Interviewer: How does a helical minibinder grip a surface where greasy side chains, charged groups and exposed backbone lie side by side? That is the problem posed by these strands and loops of UPF0125 protein ASQ50_07790, from Gammaproteobacteria.

The target sequence is: MQVEVAYARPDKQQIVAIEVPEGTTAIEAVKLSGITDIFPEIDPDATDMGVFGKVIKDPAGHELREGDRVELYRPLKIDPKQARLNRAKKKA

The starting binder is: SEAAAQALLKSPNALEKIRRAFRRSGSARAFVRRYGDKLLTRAIIKARNSGDEDAYEEFRDGMREVRQ

Predicted structure:
Amino acid sequence: MQVEVAYARPDKQQIVAIEVPEGTTAIEAVKLSGITDIFPEIDPDATDMGVFGKVIKDPAGHELREGDRVELYRPLKIDPKQARLNRAKKKA
Amino acid sequence: SEAAAQALLKSPNALEKIRRAFRRSGSARAFVRRYGDKLLTRAIIKARNSGDEDAYEEFRDGMREVRQ
Repeated sequence: MQVEVAYARPDKQQIVAIEVPEGTTAIEAVKLSGITDIFPEIDPDATDMGVFGKVIKDPAGHELREGDRVELYRPLKIDPKQARLNRAKKKA
Repeated sequence: SEAAAQALLKSPNALEKIRRAFRRSGSARAFVRRYGDKLLTRAIIKARNSGDEDAYEEFRDGMREVRQ
């Protein structure tokens, strides 16, 4: 199935189209897209994600549908609660 | 058009200019017809990255409408 992965910052933006198997999750698609090679600041295991503006609560478990466009959000400001959660997940 | 989308992206306060253009278009579908759906995706990302929750919700709702 065809999906897209999008990222934007003030000076550079990219949307990458890829073919993935059915059942591919949002995180898997991000890793398969190679967008982290274009934007090395992205950590796909710690980045908030959305599809067509709807935030994905569990990107590791969210299976994509044909034609979905995953959006990668950059945390310019990190909520202290979220920072604690991110450190805990890194040890896992 | 791509040229119109790029003009907005290059502007100082690009997010504010995109938001104004979105509202002036009269509908999310009209905005996408003129500027493309990829600009709306970029607007969503930029609004969320800047912490502008009102802009984010506005663009998100517009994308949802376009996708119906």

Designer: Every structure and outcome here is a computational prediction, not an assay result. Binder helix 4 makes most of the starting contacts, while helix 5 meets the target loop at Phe52 and Gly53.

Interviewer: Each round makes substitutions in the current lead. What comes of changing binder Thr41 to Glu and Arg42 to Asn?

Designer: The predicted effect is strongly negative. On helix 4, Thr41 hydrogen bonds to target Arg69 and touches Ile15, while binder Arg42 rests against target Gln13. The variant has no reliable bound arrangement, so its contacts cannot explain the loss. The starting design stays.

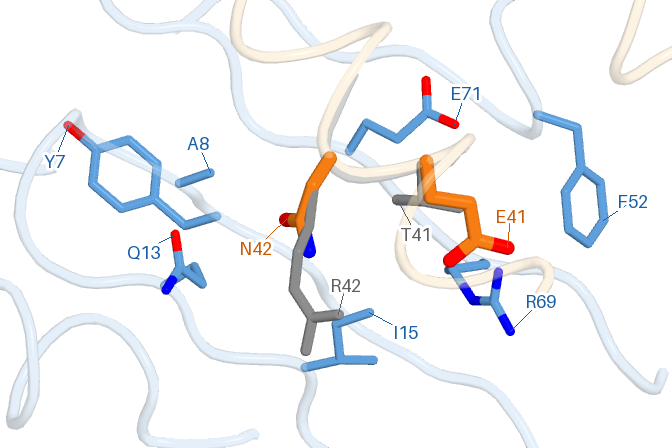
Thr41 to Glu and Arg42 to Asn are overlaid on the earlier pose near target Gln13, Ile15 and Arg69, with old side chains gray, new ones orange and target residues blue. Dashes in these pictures mark polar contacts in a single prediction; only those that persist from model to model count as bonds in the text.

Interviewer: What about Ile45 to Leu with Arg48 to Leu?

Designer: That pair is predicted to weaken binding and is dropped. Leu45 keeps target Ala6, Tyr7, Ala8 and Tyr73 but loses Glu71. Binder Leu48 reaches target Leu76 but cannot make arginine's salt bridge to target Asp48. Neighbouring binder residues Ile44 and Lys46 also lose contacts, suggesting that helix 4 sits less snugly.

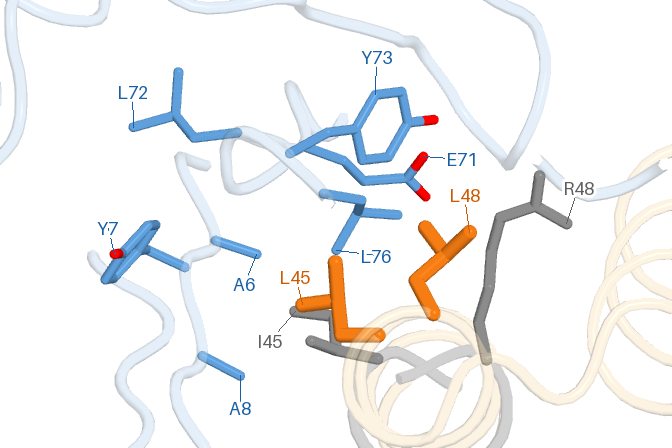
Ile45 to Leu and Arg48 to Leu appear beside target Ala6, Glu71, Tyr73 and Leu76.

Interviewer: And Lys17 to Ala with Lys46 to Leu?

Designer: The predicted effect is positive, making this the current lead. Lys46 hydrogen bonds to the backbone of target Arg9, whereas leucine lies against Ala8, Arg9 and Pro10. A nonpolar side chain plausibly suits that alanine and proline surface. Binder position 17, in helix 2, has no lasting target contact either way, though it could contribute indirectly.

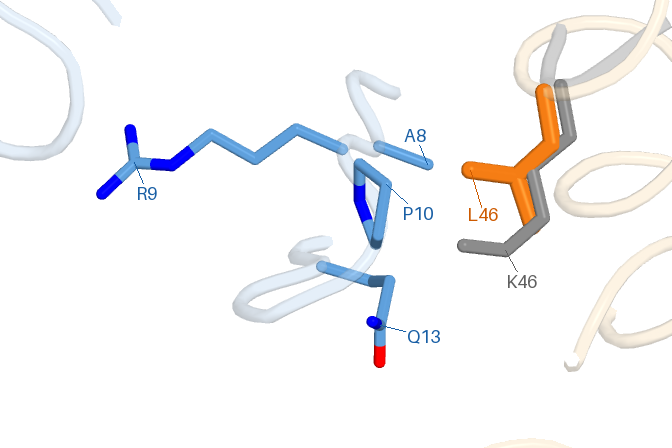
Lys46 to Leu is shown with target Ala8, Arg9 and Pro10.

Interviewer: How do Thr41 to Asn and Arg67 to Ala fare?

Designer: They are predicted to weaken binding greatly, and neither is kept. The substitutions replace the threonine facing target Ile15 and Arg69 and shorten a helix 5 side chain that leans on target Phe52. No dependable placement emerges for the variant, leaving the cause uncertain.

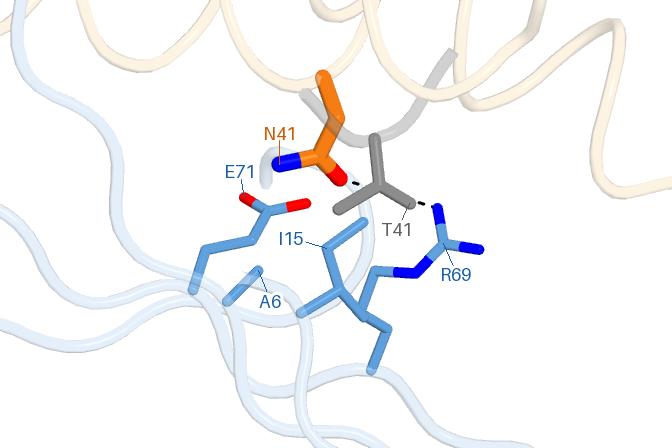
Thr41 to Asn is shown near target Ile15, Arg69 and Glu71.

Interviewer: Suppose the round changes Ile45 to Leu and Asn49 to Leu.

Designer: The predicted effect is negative, so the current lead stands. Leu45 retains isoleucine's partners and adds target Tyr73. Binder Leu49 touches target Pro10 and Arg74, but its side chain cannot reproduce asparagine's hydrogen bond to the Arg74 backbone. Binder Leu46 also loses its packing. Those losses may outweigh the new nonpolar contacts.

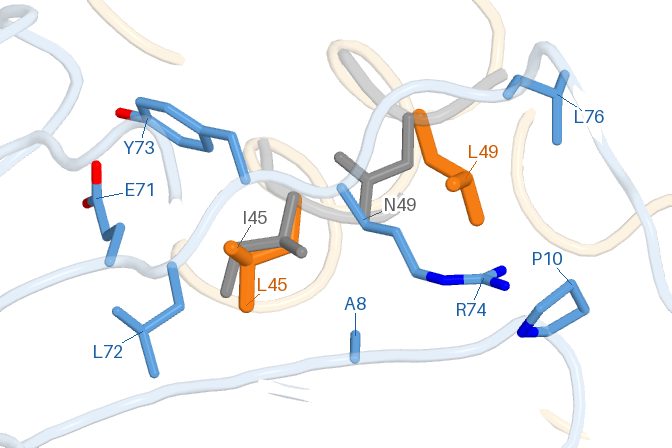
Ile45 to Leu and Asn49 to Leu are drawn with target Pro10, Tyr73 and Arg74.

Interviewer: What follows from Leu46 to Val and Asn49 to Arg?

Designer: A large negative effect is predicted, and both are discarded. Valine is shorter than the leucine covering target Ala8 through Pro10, and arginine is much longer than the asparagine bonded to target Arg74. Either might spoil the fit, but without a trustworthy model of the complex that is conjecture.

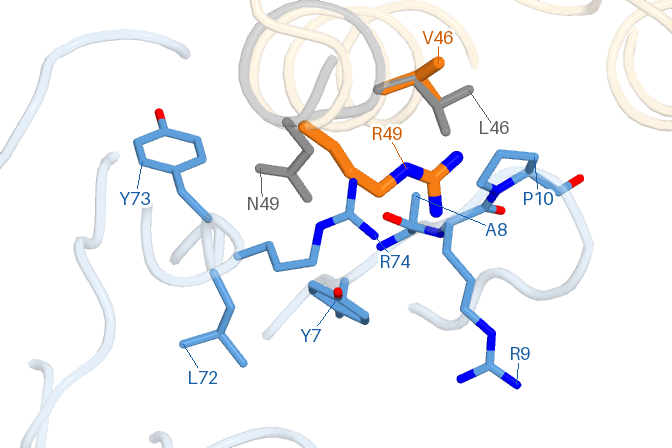
Leu46 to Val and Asn49 to Arg are superimposed on the earlier pose beside target Ala8, Pro10 and Arg74.

Interviewer: What about Ala14 to Pro with Arg42 to Leu?

Designer: Together they are predicted to strengthen binding, and both carry forward. In helix 2, Pro14 meets target Pro10, where alanine has no stable contact. Binder Leu42 keeps arginine's contact with target Gln13 and adds Ile15. Each plausibly buries more nonpolar surface, so the credit cannot be divided.

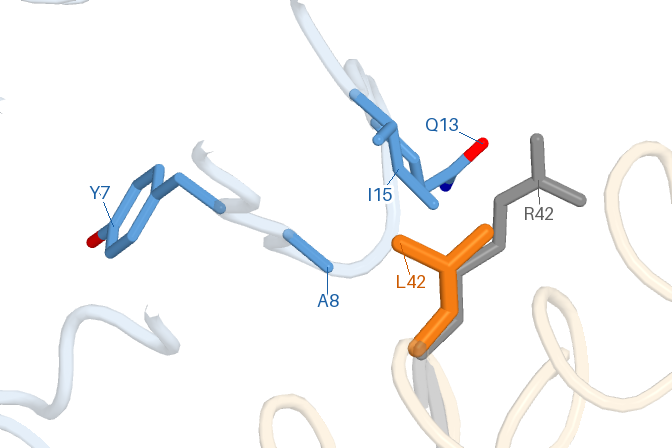
Arg42 to Leu appears with target Gln13 and Ile15.

Interviewer: And Arg48 to Tyr with Glu53 to Leu?

Designer: The predicted effect is positive, and this becomes the current lead. Arg48 by now contacts only target Tyr73, while tyrosine touches both Tyr73 and Pro75, rings that should suit an aromatic partner. Binder Ile44 also gains target Tyr73, and binder Asn49 gains target Pro75. Binder position 53, in helix 5, has no persistent contact before or after.

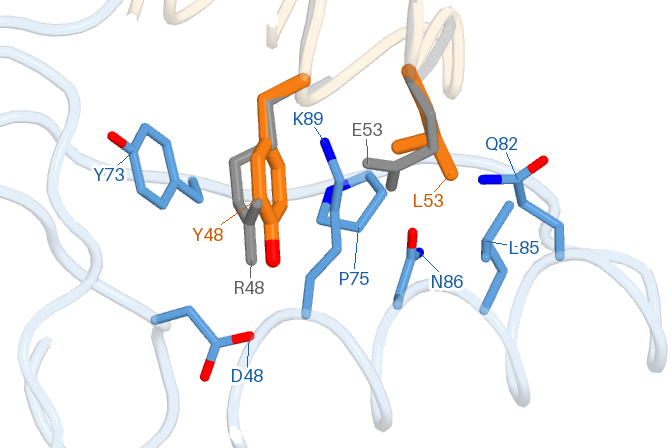
Arg48 to Tyr and Glu53 to Leu are shown with target Tyr73, Pro75 and Leu85, the old binder overlaid on the new pose.

Interviewer: Within helix 5, what do Glu57 to Ser and Met63 to Leu do?

Designer: They are predicted to weaken binding and are left behind. Neither residue at position 57 holds the target steadily, and Leu63 touches target Phe52 as methionine does. The contacts do not explain this result.

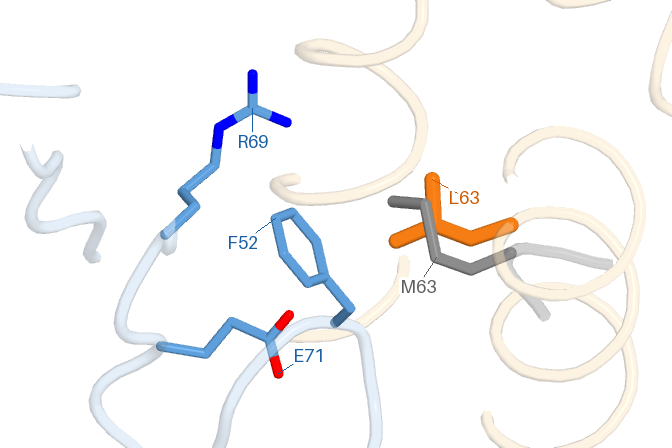
Met63 to Leu is drawn near target Phe52, Arg69 and Glu71.

Interviewer: How about Thr41 to Asp and Tyr56 to Glu?

Designer: The predicted effect is negative, so neither stays. Asp41 forms a salt bridge with target Arg69 but sits near the like charge of Glu71. Binder Glu56 trades tyrosine's hydrogen bond to the target Gly53 backbone for a salt bridge with target Arg87, and binder Ile44 loses its packing. Repulsion and lost contacts may cost more than the new ion pairs return.

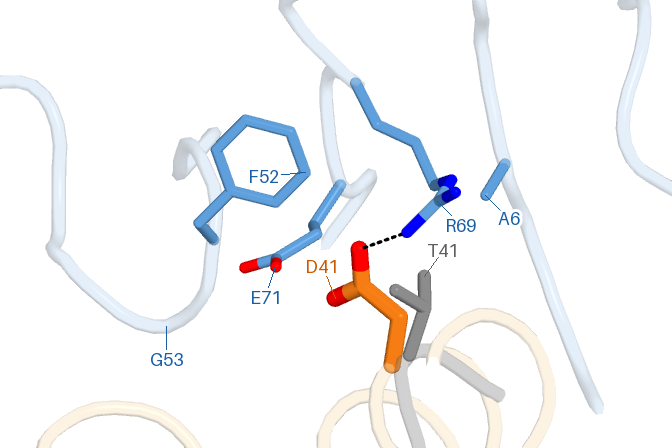
Thr41 to Asp appears beside target Arg69 and Glu71.

Interviewer: What happens with Ile44 to Tyr and Gly51 to His?

Designer: Binding is predicted to weaken sharply, leaving the current lead in place. Tyr44 keeps target Gly53 and Tyr73 and adds Glu71, while His51, in a binder loop, only grazes target Arg74. Binder Pro14, Thr41 and Tyr48 each lose packing. The larger ring may displace the helix, or the loop may need glycine's flexibility.

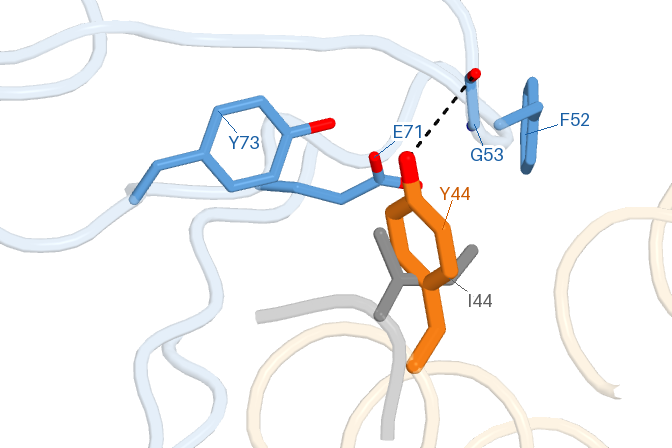
Ile44 to Tyr is shown among target Gly53, Glu71 and Tyr73.

Interviewer: And Leu53 to Ser with Glu57 to Arg?

Designer: The predicted effect is about neutral, and the current lead is retained. Neither binder position steadily engages the target before or after, although binder Ile44 loses target Tyr73. This suggests that leucine is not essential at position 53.

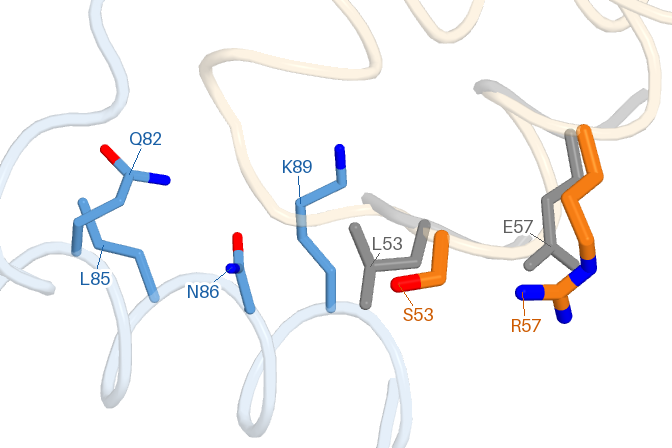
Leu53 to Ser and Glu57 to Arg are drawn with target Gln82, Leu85, Asn86 and Lys89.

Interviewer: Where do Ile44 to Glu and Tyr48 to Leu take the design?

Designer: The predicted effect is strongly negative, and the pair is set aside. Glu44 gives up packing against target Gly53 and Tyr73 and brings a negative charge close to Glu71. Binder Leu48 keeps target Tyr73 but misses Pro75, and binder Pro14 and Asn49 lose packing too. Repulsion and poorer coverage probably combine.

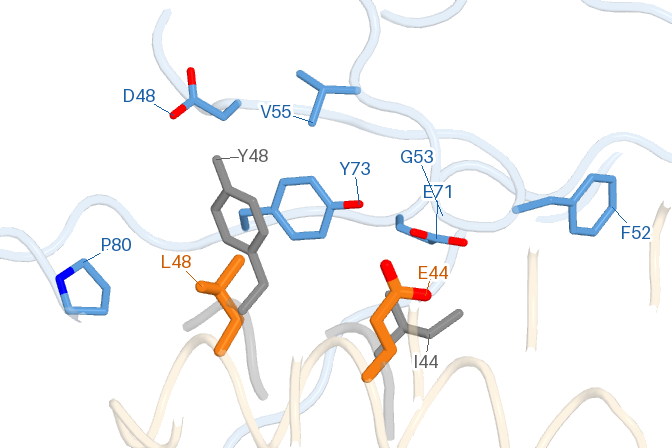
Ile44 to Glu and Tyr48 to Leu appear near target Gly53, Glu71 and Tyr73.

Interviewer: What of Leu9 to Gln and Leu42 to Lys?

Designer: These are predicted to weaken binding and are not adopted. In helix 1, Leu9 rests against target Gln13, whereas glutamine merely brushes Gln13 and Pro10. Binder Lys42 retains target Gln13 and Ile15 and adds Ala8, but placing a charge against this largely nonpolar patch may be costly.

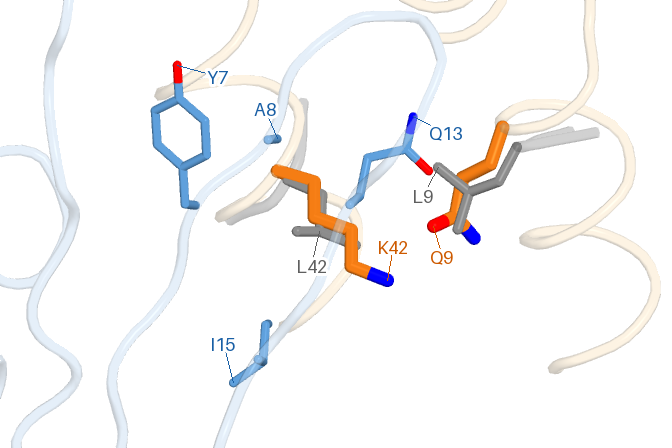
Leu9 to Gln and Leu42 to Lys are shown with target Ala8, Gln13 and Ile15.

Interviewer: How does Thr41 to Asn do alongside Leu53 to Val?

Designer: The predicted effect is negative, and the current lead holds. Asn41 keeps threonine's contacts and adds a hydrogen bond to target Glu71, while binder Val53 picks up target Arg84. Binder Ile44 loses target Tyr73, but otherwise the contacts offer little explanation.

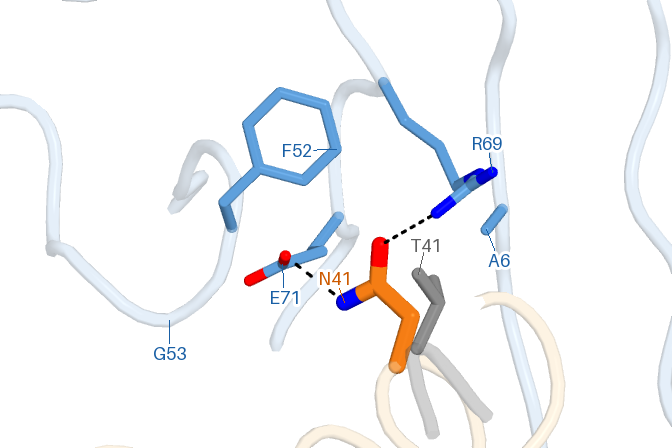
Thr41 to Asn is drawn beside target Phe52, Arg69 and Glu71.

Interviewer: And Asp37 to Arg with Leu46 to Ala?

Designer: They are predicted to weaken binding severely, so neither is taken up. Arg37 loses aspartate's salt bridge to target Arg69. Binder Ala46 scarcely reaches target Ala8, where leucine covers Ala8 through Pro10. Helix 4 seems to lose two separate anchors at once.

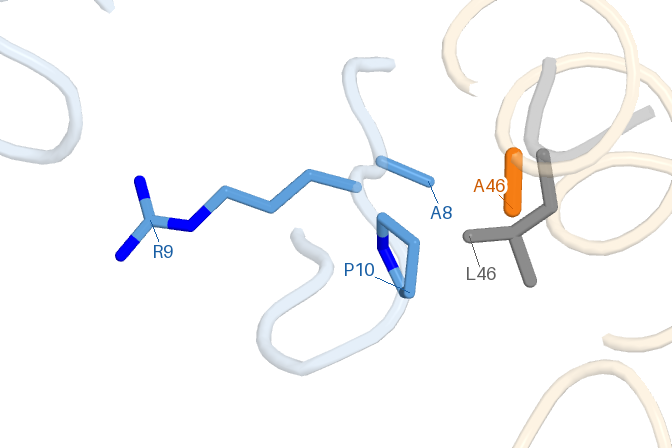
Leu46 to Ala appears with target Ala8, Arg9 and Pro10.

Interviewer: Which design comes out best overall?

Designer: The one combining Ala14 to Pro, Lys17 to Ala, Arg42 to Leu, Lys46 to Leu, Arg48 to Tyr and Glu53 to Leu. It is predicted to bind far more strongly than the start, with a confidently modelled interface.

Its sequence is: SEAAAQALLKSPNPLEAIRRAFRRSGSARAFVRRYGDKLLTLAIILAYNSGDLDAYEEFRDGMREVRQ

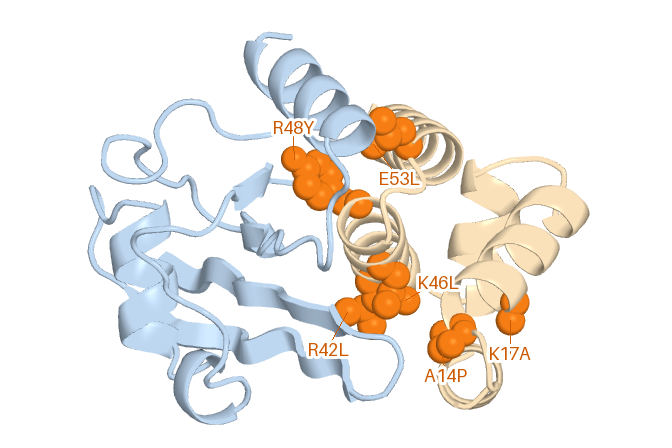
The whole final complex shows the target in pale blue and the binder in pale orange, with side chains that differ from the start as orange spheres.

Interviewer: So what does this target want from a binder?

Designer: The predictions favor a largely nonpolar face on helix 4, though paired substitutions make each position's preference an inference. Binder Leu42 covers target Gln13 and Ile15, binder Ile44 meets target Gly53 and Tyr73, and binder Ile45 lies along target Ala6 through Ala8. Binder Leu46 and Pro14 share target Pro10, while an aromatic ring at binder position 48 spans target Tyr73 and Pro75. At the flanks, binder Leu9 touches target Gln13, and binder Met63 and Arg67 cover target Phe52.

They also favor keeping particular polar anchors: binder Asp37 and Thr41 at target Arg69, binder Asn49 at the target Arg74 backbone, and binder Tyr56 at the target Gly53 backbone. They disfavor variants with acidic side chains at binder positions 41 or 44, near target Glu71, as well as those that enlarge Ile44, shorten Leu46, or replace Thr41 or Asn49. An added salt bridge or hydrogen bond does not ensure stronger predicted binding when nearby packing is lost.